The target is a cupin domain-containing protein from Clostridia, possibly a single domain of a longer chain.

Target sequence: MYQTIVKKIDDEKWVKNPIHREVYLNTLLDENENQNVIVRLAKILPGGEILPHTHKNQETFYFLEGEGSVLINGERKRVKKGELVNAPAGCEHGILNDTSEEILLYCVFSPIQ

The starting binder was an antibody Fv: VH: EVQLVESGGGLVQPGGSLRLSCAASGFTLSYYAMSWVRQAPGKGLEWVSVIYQLGSTDYADSVKGRFTISRHNSKNTLYLQMNSLRAEDTAVYYCARLLIGFDVWGQGTTVTVSS VL: DIVMTQSPSFLSASVGDRVTITCRASQGNDFYVAWYQQKPGKAPKLLIYATDKLQSGVPSRFSGSGSGTEFTLTISSLQPEDFATYYCQQFSSELPWTFGQGTKLEIK

Predicted complex (target, then binder):
Amino acid sequence: MYQTIVKKIDDEKWVKNPIHREVYLNTLLDENENQNVIVRLAKILPGGEILPHTHKNQETFYFLEGEGSVLINGERKRVKKGELVNAPAGCEHGILNDTSEEILLYCVFSPIQ
Amino acid sequence: EVQLVESGGGLVQPGGSLRLSCAASGFTLSYYAMSWVRQAPGKGLEWVSVIYQLGSTDYADSVKGRFTISRHNSKNTLYLQMNSLRAEDTAVYYCARLLIGFDVWGQGTTVTVSS
Amino acid sequence: DIVMTQSPSFLSASVGDRVTITCRASQGNDFYVAWYQQKPGKAPKLLIYATDKLQSGVPSRFSGSGSGTEFTLTISSLQPEDFATYYCQQFSSELPWTFGQGTKLEIK
């Protein structure tokens, strides 16, 4: 049974991603709390890389802080704070933090597997 | 079609050097993390080295300090400089593209280290 | 280093059989496993990535599963072209990325 909830970011819940470089995830909403989407924060340290990849769920990510190089369908584009990228299901994407500042992303994945 | 083609293998004496090349076609090599993986005769696969998109590198302990991975972006080519070669470095050397798993492999180039 | 141990190291089977190959990690969780097929004189070919996801162009008779320290590759109905050596590989933020020792699958 899903309920209305309020969430506060818990800084003790950052988990280093097992594959990407210097990437940390913090799950705000999971499948037990939302039937349609997963919501995560992603933090990319300077020099960090979200390696190019695909997945079946669509990913929308909004740059809360920082700036980086985003790979979408074979092209690299500069994306910065205040901008949103939508990676449709199966579309290759990745993010490079080639700056000296952290990137912070608000990420939504849909649907849940 | 994406392709990787290795070259530069050969016979070399212990303590010698070789430089392997891996030419990429059908994709921009610098947009991906790239690796060398080797296979000794009759043995399994061993990861050797990786170069990430921003240029950071890492190596297996067995080759650290002796091997250097690099690339030339305008030539779309990956390299492995192998110095101070030992008999145990004898293997087929593959270059491979990392896309959550090694999804593209070359055909391999053979390095034989023998007196 | 995370050691990946495959079992069996050698398997003899007939066309049409269901085949399962197991890969056990010496430690850890929160990593992904990939599976590769390699035929004599050829480069490895990716079959399964991210533990249970089928690579494009790979027949649906191949499947992967597992979690924790135990992972499996299953071939639901063995075909003549499936006789090869199979390798598992772990990917994690901790290097090195290690392969299992291989499982040679031969026709009975």
């Amino acid at each position: 049974m899903y309920q209305t909830i309020v969430k506060k970011i818990d800084d003790e819940k950052w988990v280093k991603n097992p594959i990407h470089r210097e990437v940390y995830l913090n799950t705000l909403l999971d499948e037990n709390e939302n039937q349609n989407v997963i919501v995560r924060l992603a933090k990319i340290l300077p020099g960090g890389e979200i390696l190019p990849h695909t997945h079946k769920n669509q990913e929308t990510f909004y740059f809360l802080e920082g700036e980086g190089s985003v790979l979408i369908n074979g092209e690299r584009k500069r994306v910065k704070k205040g901008e949103l990228v939508n990676a449709p299901a199966g579309c290759e994407h990745g993010i490079l933090n080639d700056t000296s500042e952290e990137i912070l992303l608000y990420c939504v994945f849909s649907p849940i597997q | 079609e994406v392709q990787l083609v290795e070259s530069g293998g050969g016979l070399v004496q212990p303590g010698g050097s070789l430089r392997l090349s891996c030419a990429a076609s059908g994709f921009t090599l610098s947009y991906y993390a790239m690796s060398w993986v080797r296979q000794a005769p009759g043995k399994g696969l061993e990861w050797v080295s990786v170069i990430y998109q921003l240029g950071s590198t890492d190596y297996a302990d067995s080759v650290k300090g002796r091997f250097t991975i690099s690339r030339h972006n305008s030539k779309n080519t990956l390299y492995l400089q192998m110095n101070s070669l030992r008999a145990e470095d004898t293997a087929v050397y593959y270059c491979a593209r990392l896309l959550i798993g090694f999804d593209v492999w070359g055909q391999g180039t053979t390095v034989t280290v023998s007196s | 280093d995370i050691v990946m141990t495959q079992s069996p190291s050698f398997l003899s089977a007939s066309v049409g059989d269901r085949v399962t190959i197991t890969c056990r990690a010496s430690q850890g969780n929160d990593f992904y496993v990939a599976w590769y097929q390699q035929k004599p004189g050829k480069a490895p070919k990716l079959l399964i990535y991210a533990t249970d996801k089928l690579q494009s162009g790979v027949p649906s008779r191949f499947s992967g599963s597992g979690s924790g320290t135990e992972f499996t590759l299953t071939i639901s109905s063995l075909q003549p072209e499936d006789f090869a050596t199979y390798y598992c590989q772990q990917f994690s933020s901790e290097l090195p990325w290690t392969f299992g020792q291989g499982t040679k699958l031969e026709i009975k």

The site spanned strands bearing target E49, L71, R76 and L96, and loops that included K16 to R21, L51 to H55, and E92. Numbering runs sequentially along each chain, without an antibody scheme. All structures and binding effects described here were computed, and none was measured.

## Design 1: heavy Y52N

Once heavy Y52N was introduced, the Fv became a far weaker binder in the prediction. This CDR-H2 tyrosine had rested against target R21, E49 and L51. The variant could not be placed reliably, but asparagine was probably too short to replace the ring's broad surface.

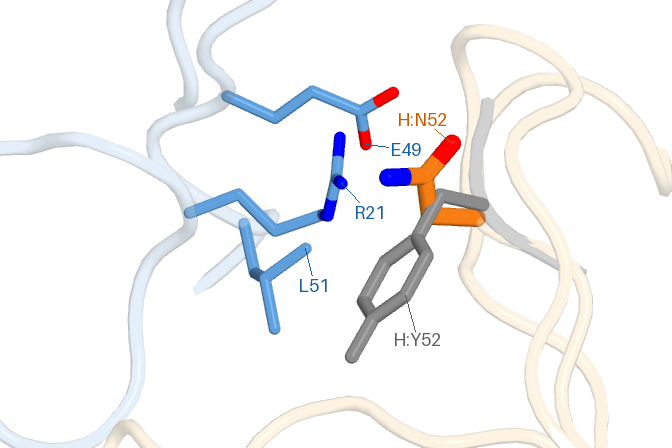
Heavy Y52N overlaid on the earlier pose near target R21, E49 and L51, with the old side chain gray, the new one orange and target residues blue. In every panel, a dashed line is a polar contact in that particular model; the text counts only contacts that most of the models share.

## Design 2: heavy L99D

Heavy L99D yielded a binder predicted to grip much less firmly than the starting design. The CDR-H3 leucine had lain against target P52, H53 and E92. No convincing pose emerged, plausibly because aspartate brought a negative charge close to that glutamate.

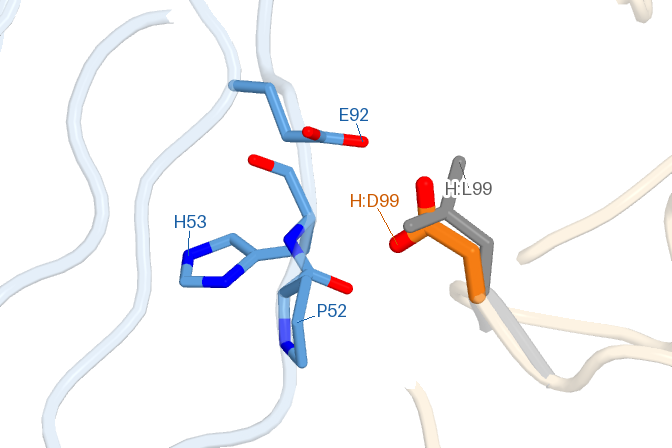
Heavy L99D overlaid on the earlier pose near target P52, H53 and E92.

## Design 3: heavy L54A

With heavy L54A, the Fv appeared in the model to bind far less tightly. This CDR-H2 leucine had contacted target G47, E49, L96 and D98, and its backbone hydrogen-bonded to E49. Alanine left the binding mode uncertain; a methyl group presumably could not cover the same patch.

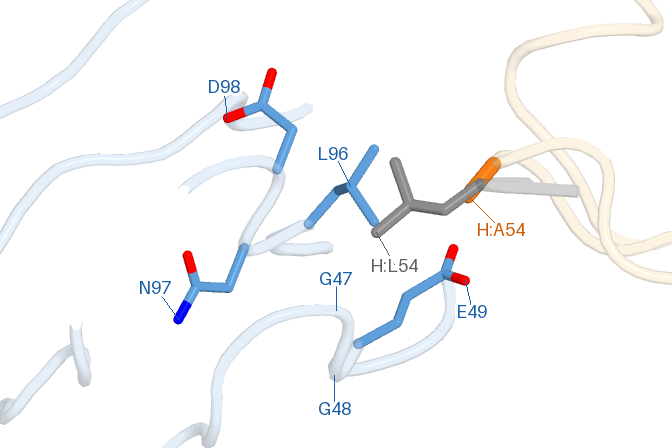
Heavy L54A with target G47, E49, L96 and D98.

## Design 4: heavy Y32T

By the model's reckoning, the heavy Y32T variant was a much weaker binder than the start. The CDR-H1 tyrosine had packed against target P52 and E92 and hydrogen-bonded to the latter. There was no dependable pose, but threonine's hydroxyl probably lacked the reach to substitute.

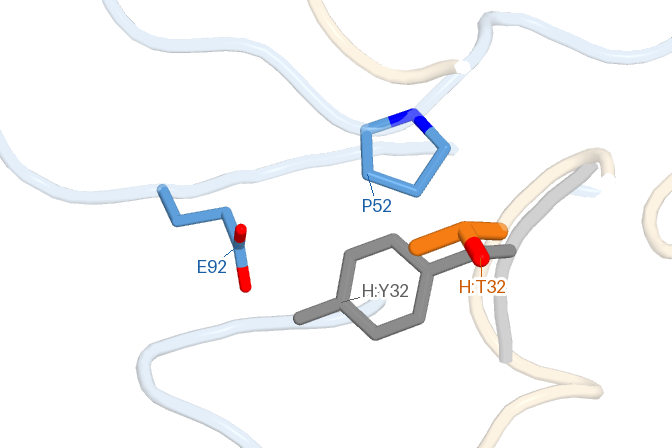
Heavy Y32T overlaid on the earlier pose near target P52 and E92.

## Design 5: light S92G

With light S92G in place, the binder was predicted to fall far short of the start. This CDR-L3 serine had only grazed target P18, so contacts do not explain the loss of a credible pose. Glycine may have loosened the loop beside light S93, whose backbone hydrogen-bonded to that proline.

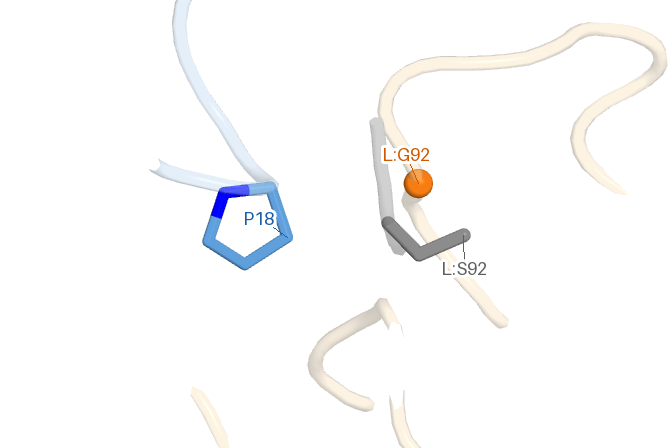
Light S92G with target P18.

## Design 6: heavy L54V, light F31S and S92D

Together, heavy L54V, light F31S and light S92D sharply reduced predicted binding. Valine shortened the side chain facing target G47 and L96, while both original light residues had merely brushed target P18. The complex was unresolved, and no single mutation could be blamed.

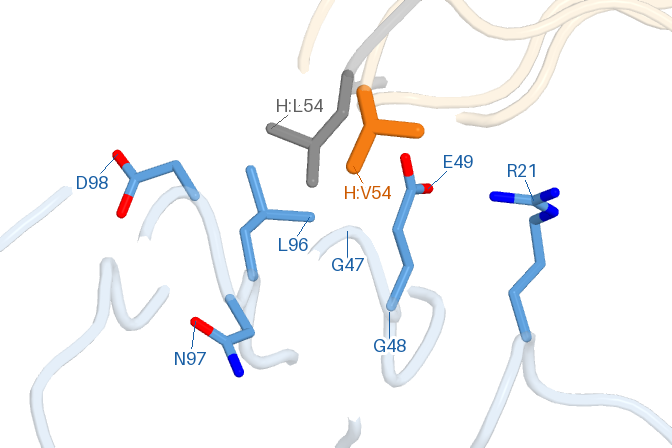
Heavy L54V overlaid on the earlier pose near target G47, E49, L96 and D98.

## Design 7: heavy Y31E, Y32R and L54H

Once heavy Y31E, Y32R and L54H were introduced, computed binding became far weaker. Heavy Y31 had leaned on target L71 and R76, so three packing residues turned polar or charged at once. Glutamate near target R76 and arginine near target E92 might seem complementary, yet no trustworthy pose formed.

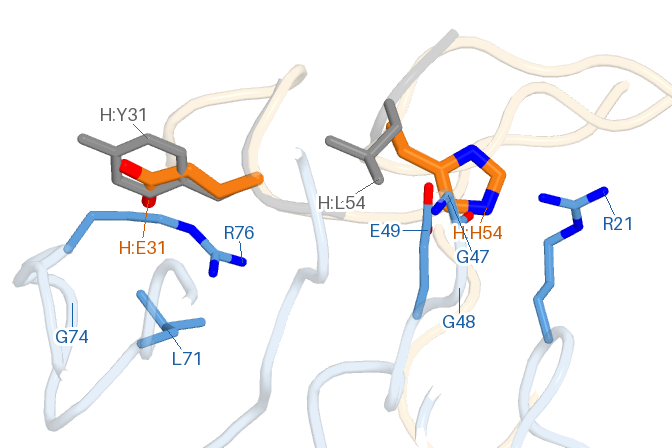
Heavy L54H and Y31E overlaid on the earlier pose near target G47, E49, L71 and R76.

## Design 8: heavy Q53P

Heavy Q53P yielded a binder predicted to grip more firmly than the start, and it became the best design so far. The CDR-H2 glutamine had hydrogen-bonded to target E49 and R76 and packed against E49, P52 and L96. Proline kept only the packing on E49 and L96.

Elsewhere, heavy Y31 picked up target E75, while heavy Y52 lost target E49 and heavy L98 lost target L51. Since contacts thinned overall, the gain may have come from proline holding the loop in a suitable shape.

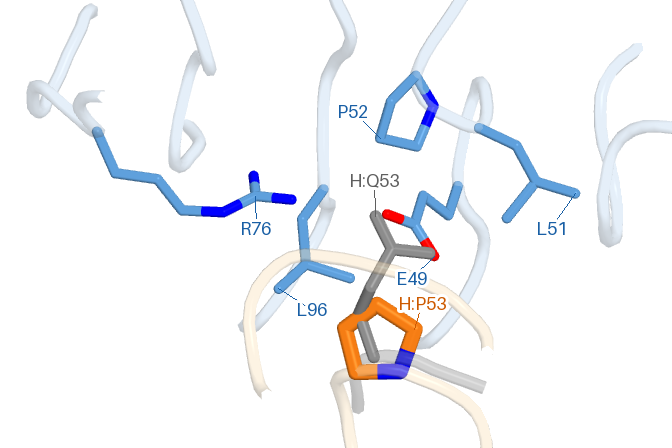
Heavy Q53P with target E49, P52, R76 and L96.

## Design 9: heavy P53T, S56G and L99F

With heavy P53T, S56G and L99F, the Fv appeared in the model to bind less tightly than the Q53P design. Threonine hydrogen-bonded to target E49 and still touched L96, but glycine gave up the serine's hydrogen bond to target R21. Phenylalanine kept the leucine's partners and added target T54.

Heavy L98 also regained target L51, and light Y49 bonded to the target T54 backbone. These additions may not have offset losing the proline and serine, though the effects could not be separated.

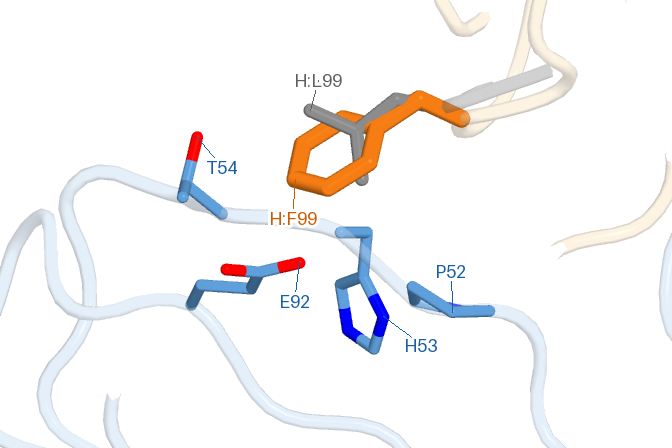
Heavy L99F with target P52, H53, T54 and E92.

## Design 10: heavy L54P

By the model's reckoning, the heavy L54P variant bound far more weakly than the best design so far, with no reliable pose. A second consecutive proline removed the leucine's reach toward target G47, L96 and D98, and may also have distorted the loop.

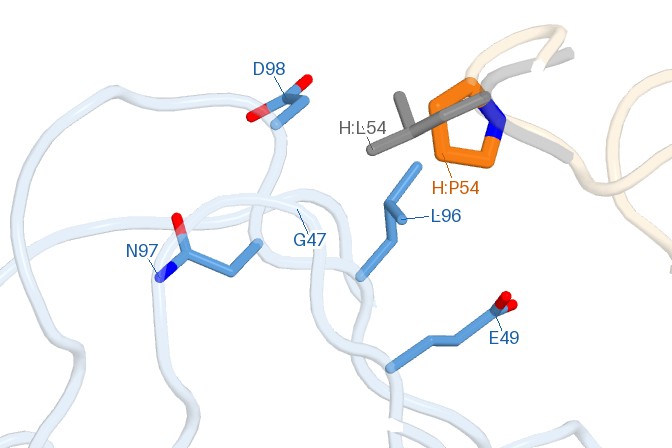
Heavy L54P with target G47, L96 and D98.

## Design 11: heavy Y32P

With heavy Y32P in place, the binder badly underperformed the Q53P design in the prediction. The tyrosine by now touched target L71 as well as P52 and E92. Proline, like threonine, gave no settled complex, again suggesting a need for the long ring and its hydrogen bond to E92.

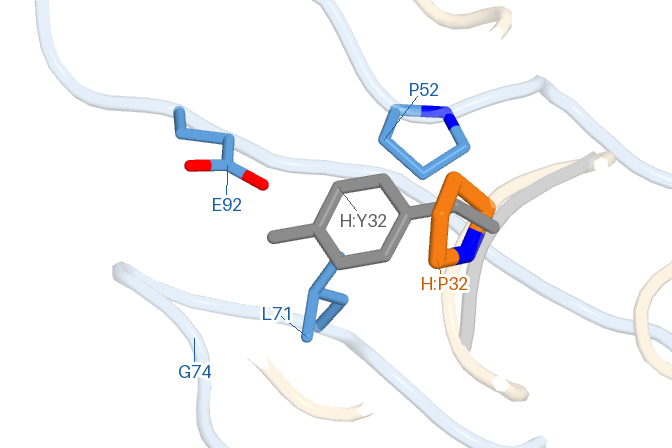
Heavy Y32P overlaid on the earlier pose near target P52, L71 and E92.

## Design 12: heavy P53I

Heavy P53I greatly reduced predicted binding and left the pose uncertain. Proline had nestled against target E49 and L96. Isoleucine is also nonpolar, so hydrophobicity alone seemed not to be the proline's advantage; branching next to the backbone may have fitted this loop poorly.

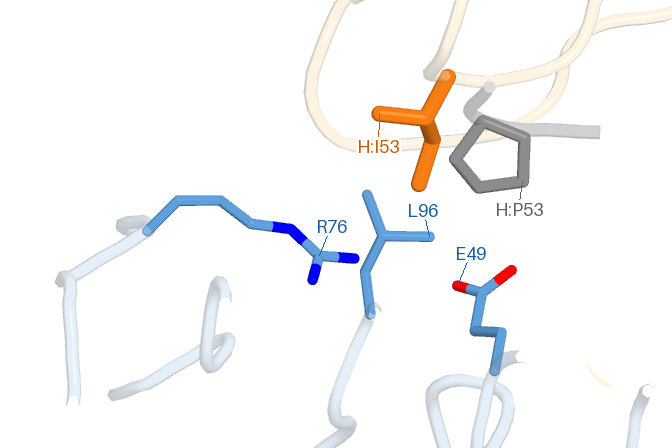
Heavy P53I with target E49, R76 and L96.

## Design 13: heavy L99Y and I100V, light Y32E

Once heavy L99Y, heavy I100V and light Y32E were introduced, the Fv became a weaker predicted binder than the Q53P design. The new tyrosine added packing on target T54 and a hydrogen bond to E92. However, valine lost the isoleucine's hold on target I19 and H53, and the CDR-L1 glutamate kept target P18 but let go of I19. Uncovering that hydrophobic residue from two sides was a plausible cost.

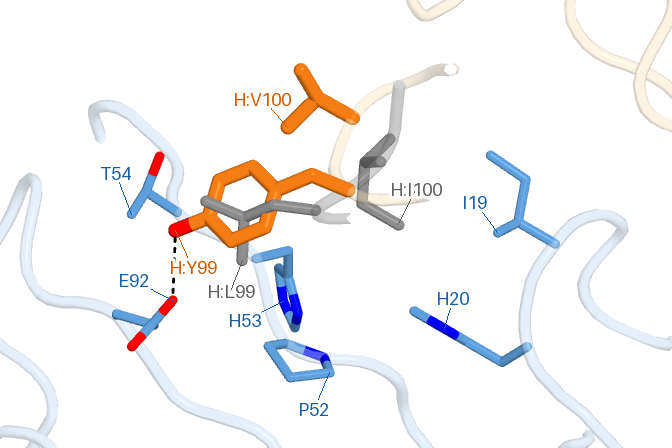
Heavy L99Y and I100V with target I19, P52, H53, T54 and E92.

## Design 14: heavy L99S, light Y32E and K53N

Heavy L99S, light Y32E and light K53N yielded a binder predicted to grip more firmly than the Q53P design, and all three were carried forward. Serine traded the leucine's packing for a hydrogen bond to the target P52 backbone. The glutamate this time kept target I19 and released P18. Light position 53 made no persistent contact before or after.

Around them, light Y49 bonded to the target T54 backbone, light F91 reached target L51, and light E94 formed a salt bridge with target K16, while heavy S56 lost its bond to target R21. The smaller residue at heavy 99 may have let the light chain settle closer, but no mutation could be credited alone.

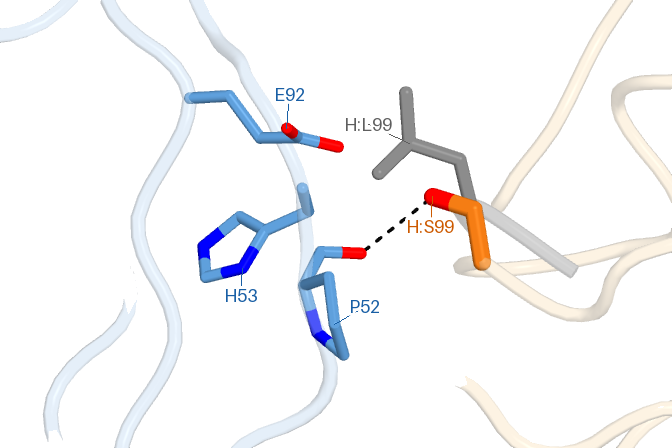
Heavy L99S with target P52, H53 and E92.

## Design 15: heavy L54F and S99G, light S93I

With heavy L54F, heavy S99G and light S93I, the Fv appeared in the model to bind far less tightly than design 14. No clear pose remained. Phenylalanine may have crowded target G47 and L96, glycine removed the serine hydroxyl, and isoleucine may have disturbed the backbone bond from light 93 to target P18.

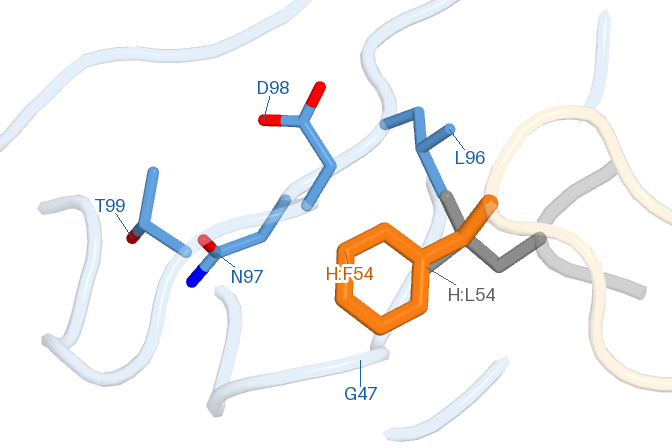
Heavy L54F with target G47, L96 and D98.

## Design 16: heavy S99G

By the model's reckoning, heavy S99G alone made a weaker binder than the best design so far. The hydrogen bond to target P52 vanished, glycine only skimmed target L51 and P52, and light F91 lost L51. Heavy Y31, S56 and L98 gained contacts with target G74, R21 and L51 respectively, without making up the difference. The serine thus seemed to contribute more than small size, though its loss alone did not account for the steeper fall in design 15.

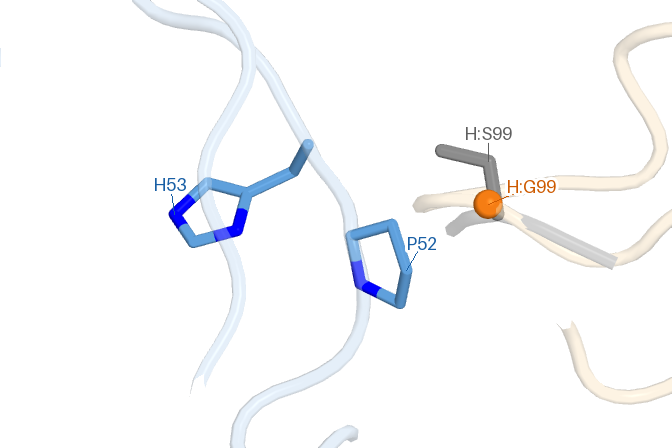
Heavy S99G with target P52 and H53.

## Design 17: heavy S56D

With heavy S56D in place, the binder roughly matched design 14 in predicted binding, and the mutation was not kept. Aspartate turned a glancing contact with target R21 into a salt bridge. The cost of stripping water from both charges may have cancelled the benefit.

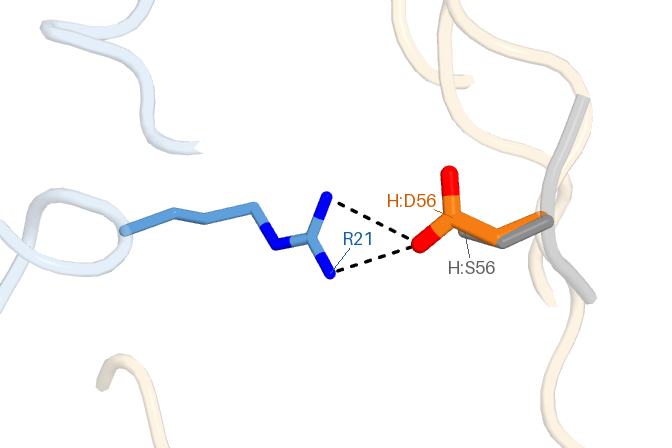
Heavy S56D with target R21.

## What the target wants

The best overall was design 14, carrying heavy Q53P and L99S with light Y32E and K53N. Its modelled interface was confident, and its predicted binding was far better than at the start.

Final sequence: VH: EVQLVESGGGLVQPGGSLRLSCAASGFTLSYYAMSWVRQAPGKGLEWVSVIYPLGSTDYADSVKGRFTISRHNSKNTLYLQMNSLRAEDTAVYYCARLSIGFDVWGQGTTVTVSS VL: DIVMTQSPSFLSASVGDRVTITCRASQGNDFEVAWYQQKPGKAPKLLIYATDNLQSGVPSRFSGSGSGTEFTLTISSLQPEDFATYYCQQFSSELPWTFGQGTKLEIK

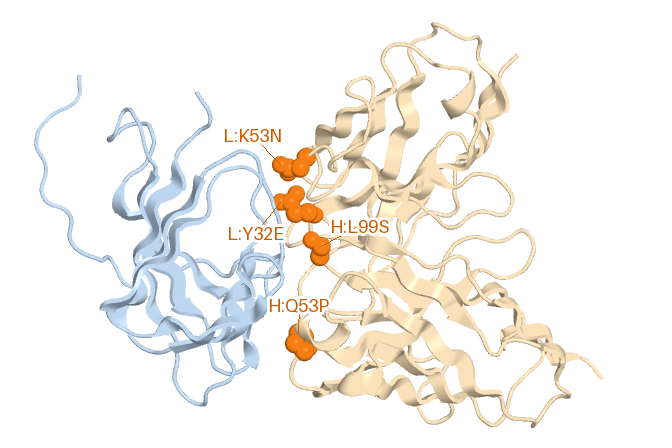
The final complex, with the target pale blue, the binder pale orange and side chains that differ from the start as orange spheres.

The predictions favored tyrosine at heavy 32 against target P52, L71 and E92, tyrosine at heavy 52 against target R21, and leucine at heavy 54 against target G47, L96 and D98. Proline was preferred at heavy 53, and a small hydrogen-bond donor at heavy 99 beside the target P52 backbone.

Less directly tested support came from heavy Y31 on target L71, E75 and R76, and from hydrophobic heavy I100 and light F91 around target I19. Light Y49, S93 and E94 added polar links to target T54, P18 and K16.

The predictions argued against replacing heavy Y32, Y52 or L54 with smaller residues, and against isoleucine at heavy 53, aspartate or glycine at heavy 99, and glycine at light 92. Extra contacts, whether from an aromatic at heavy 99 or a salt bridge at heavy 56, did not guarantee better predicted binding.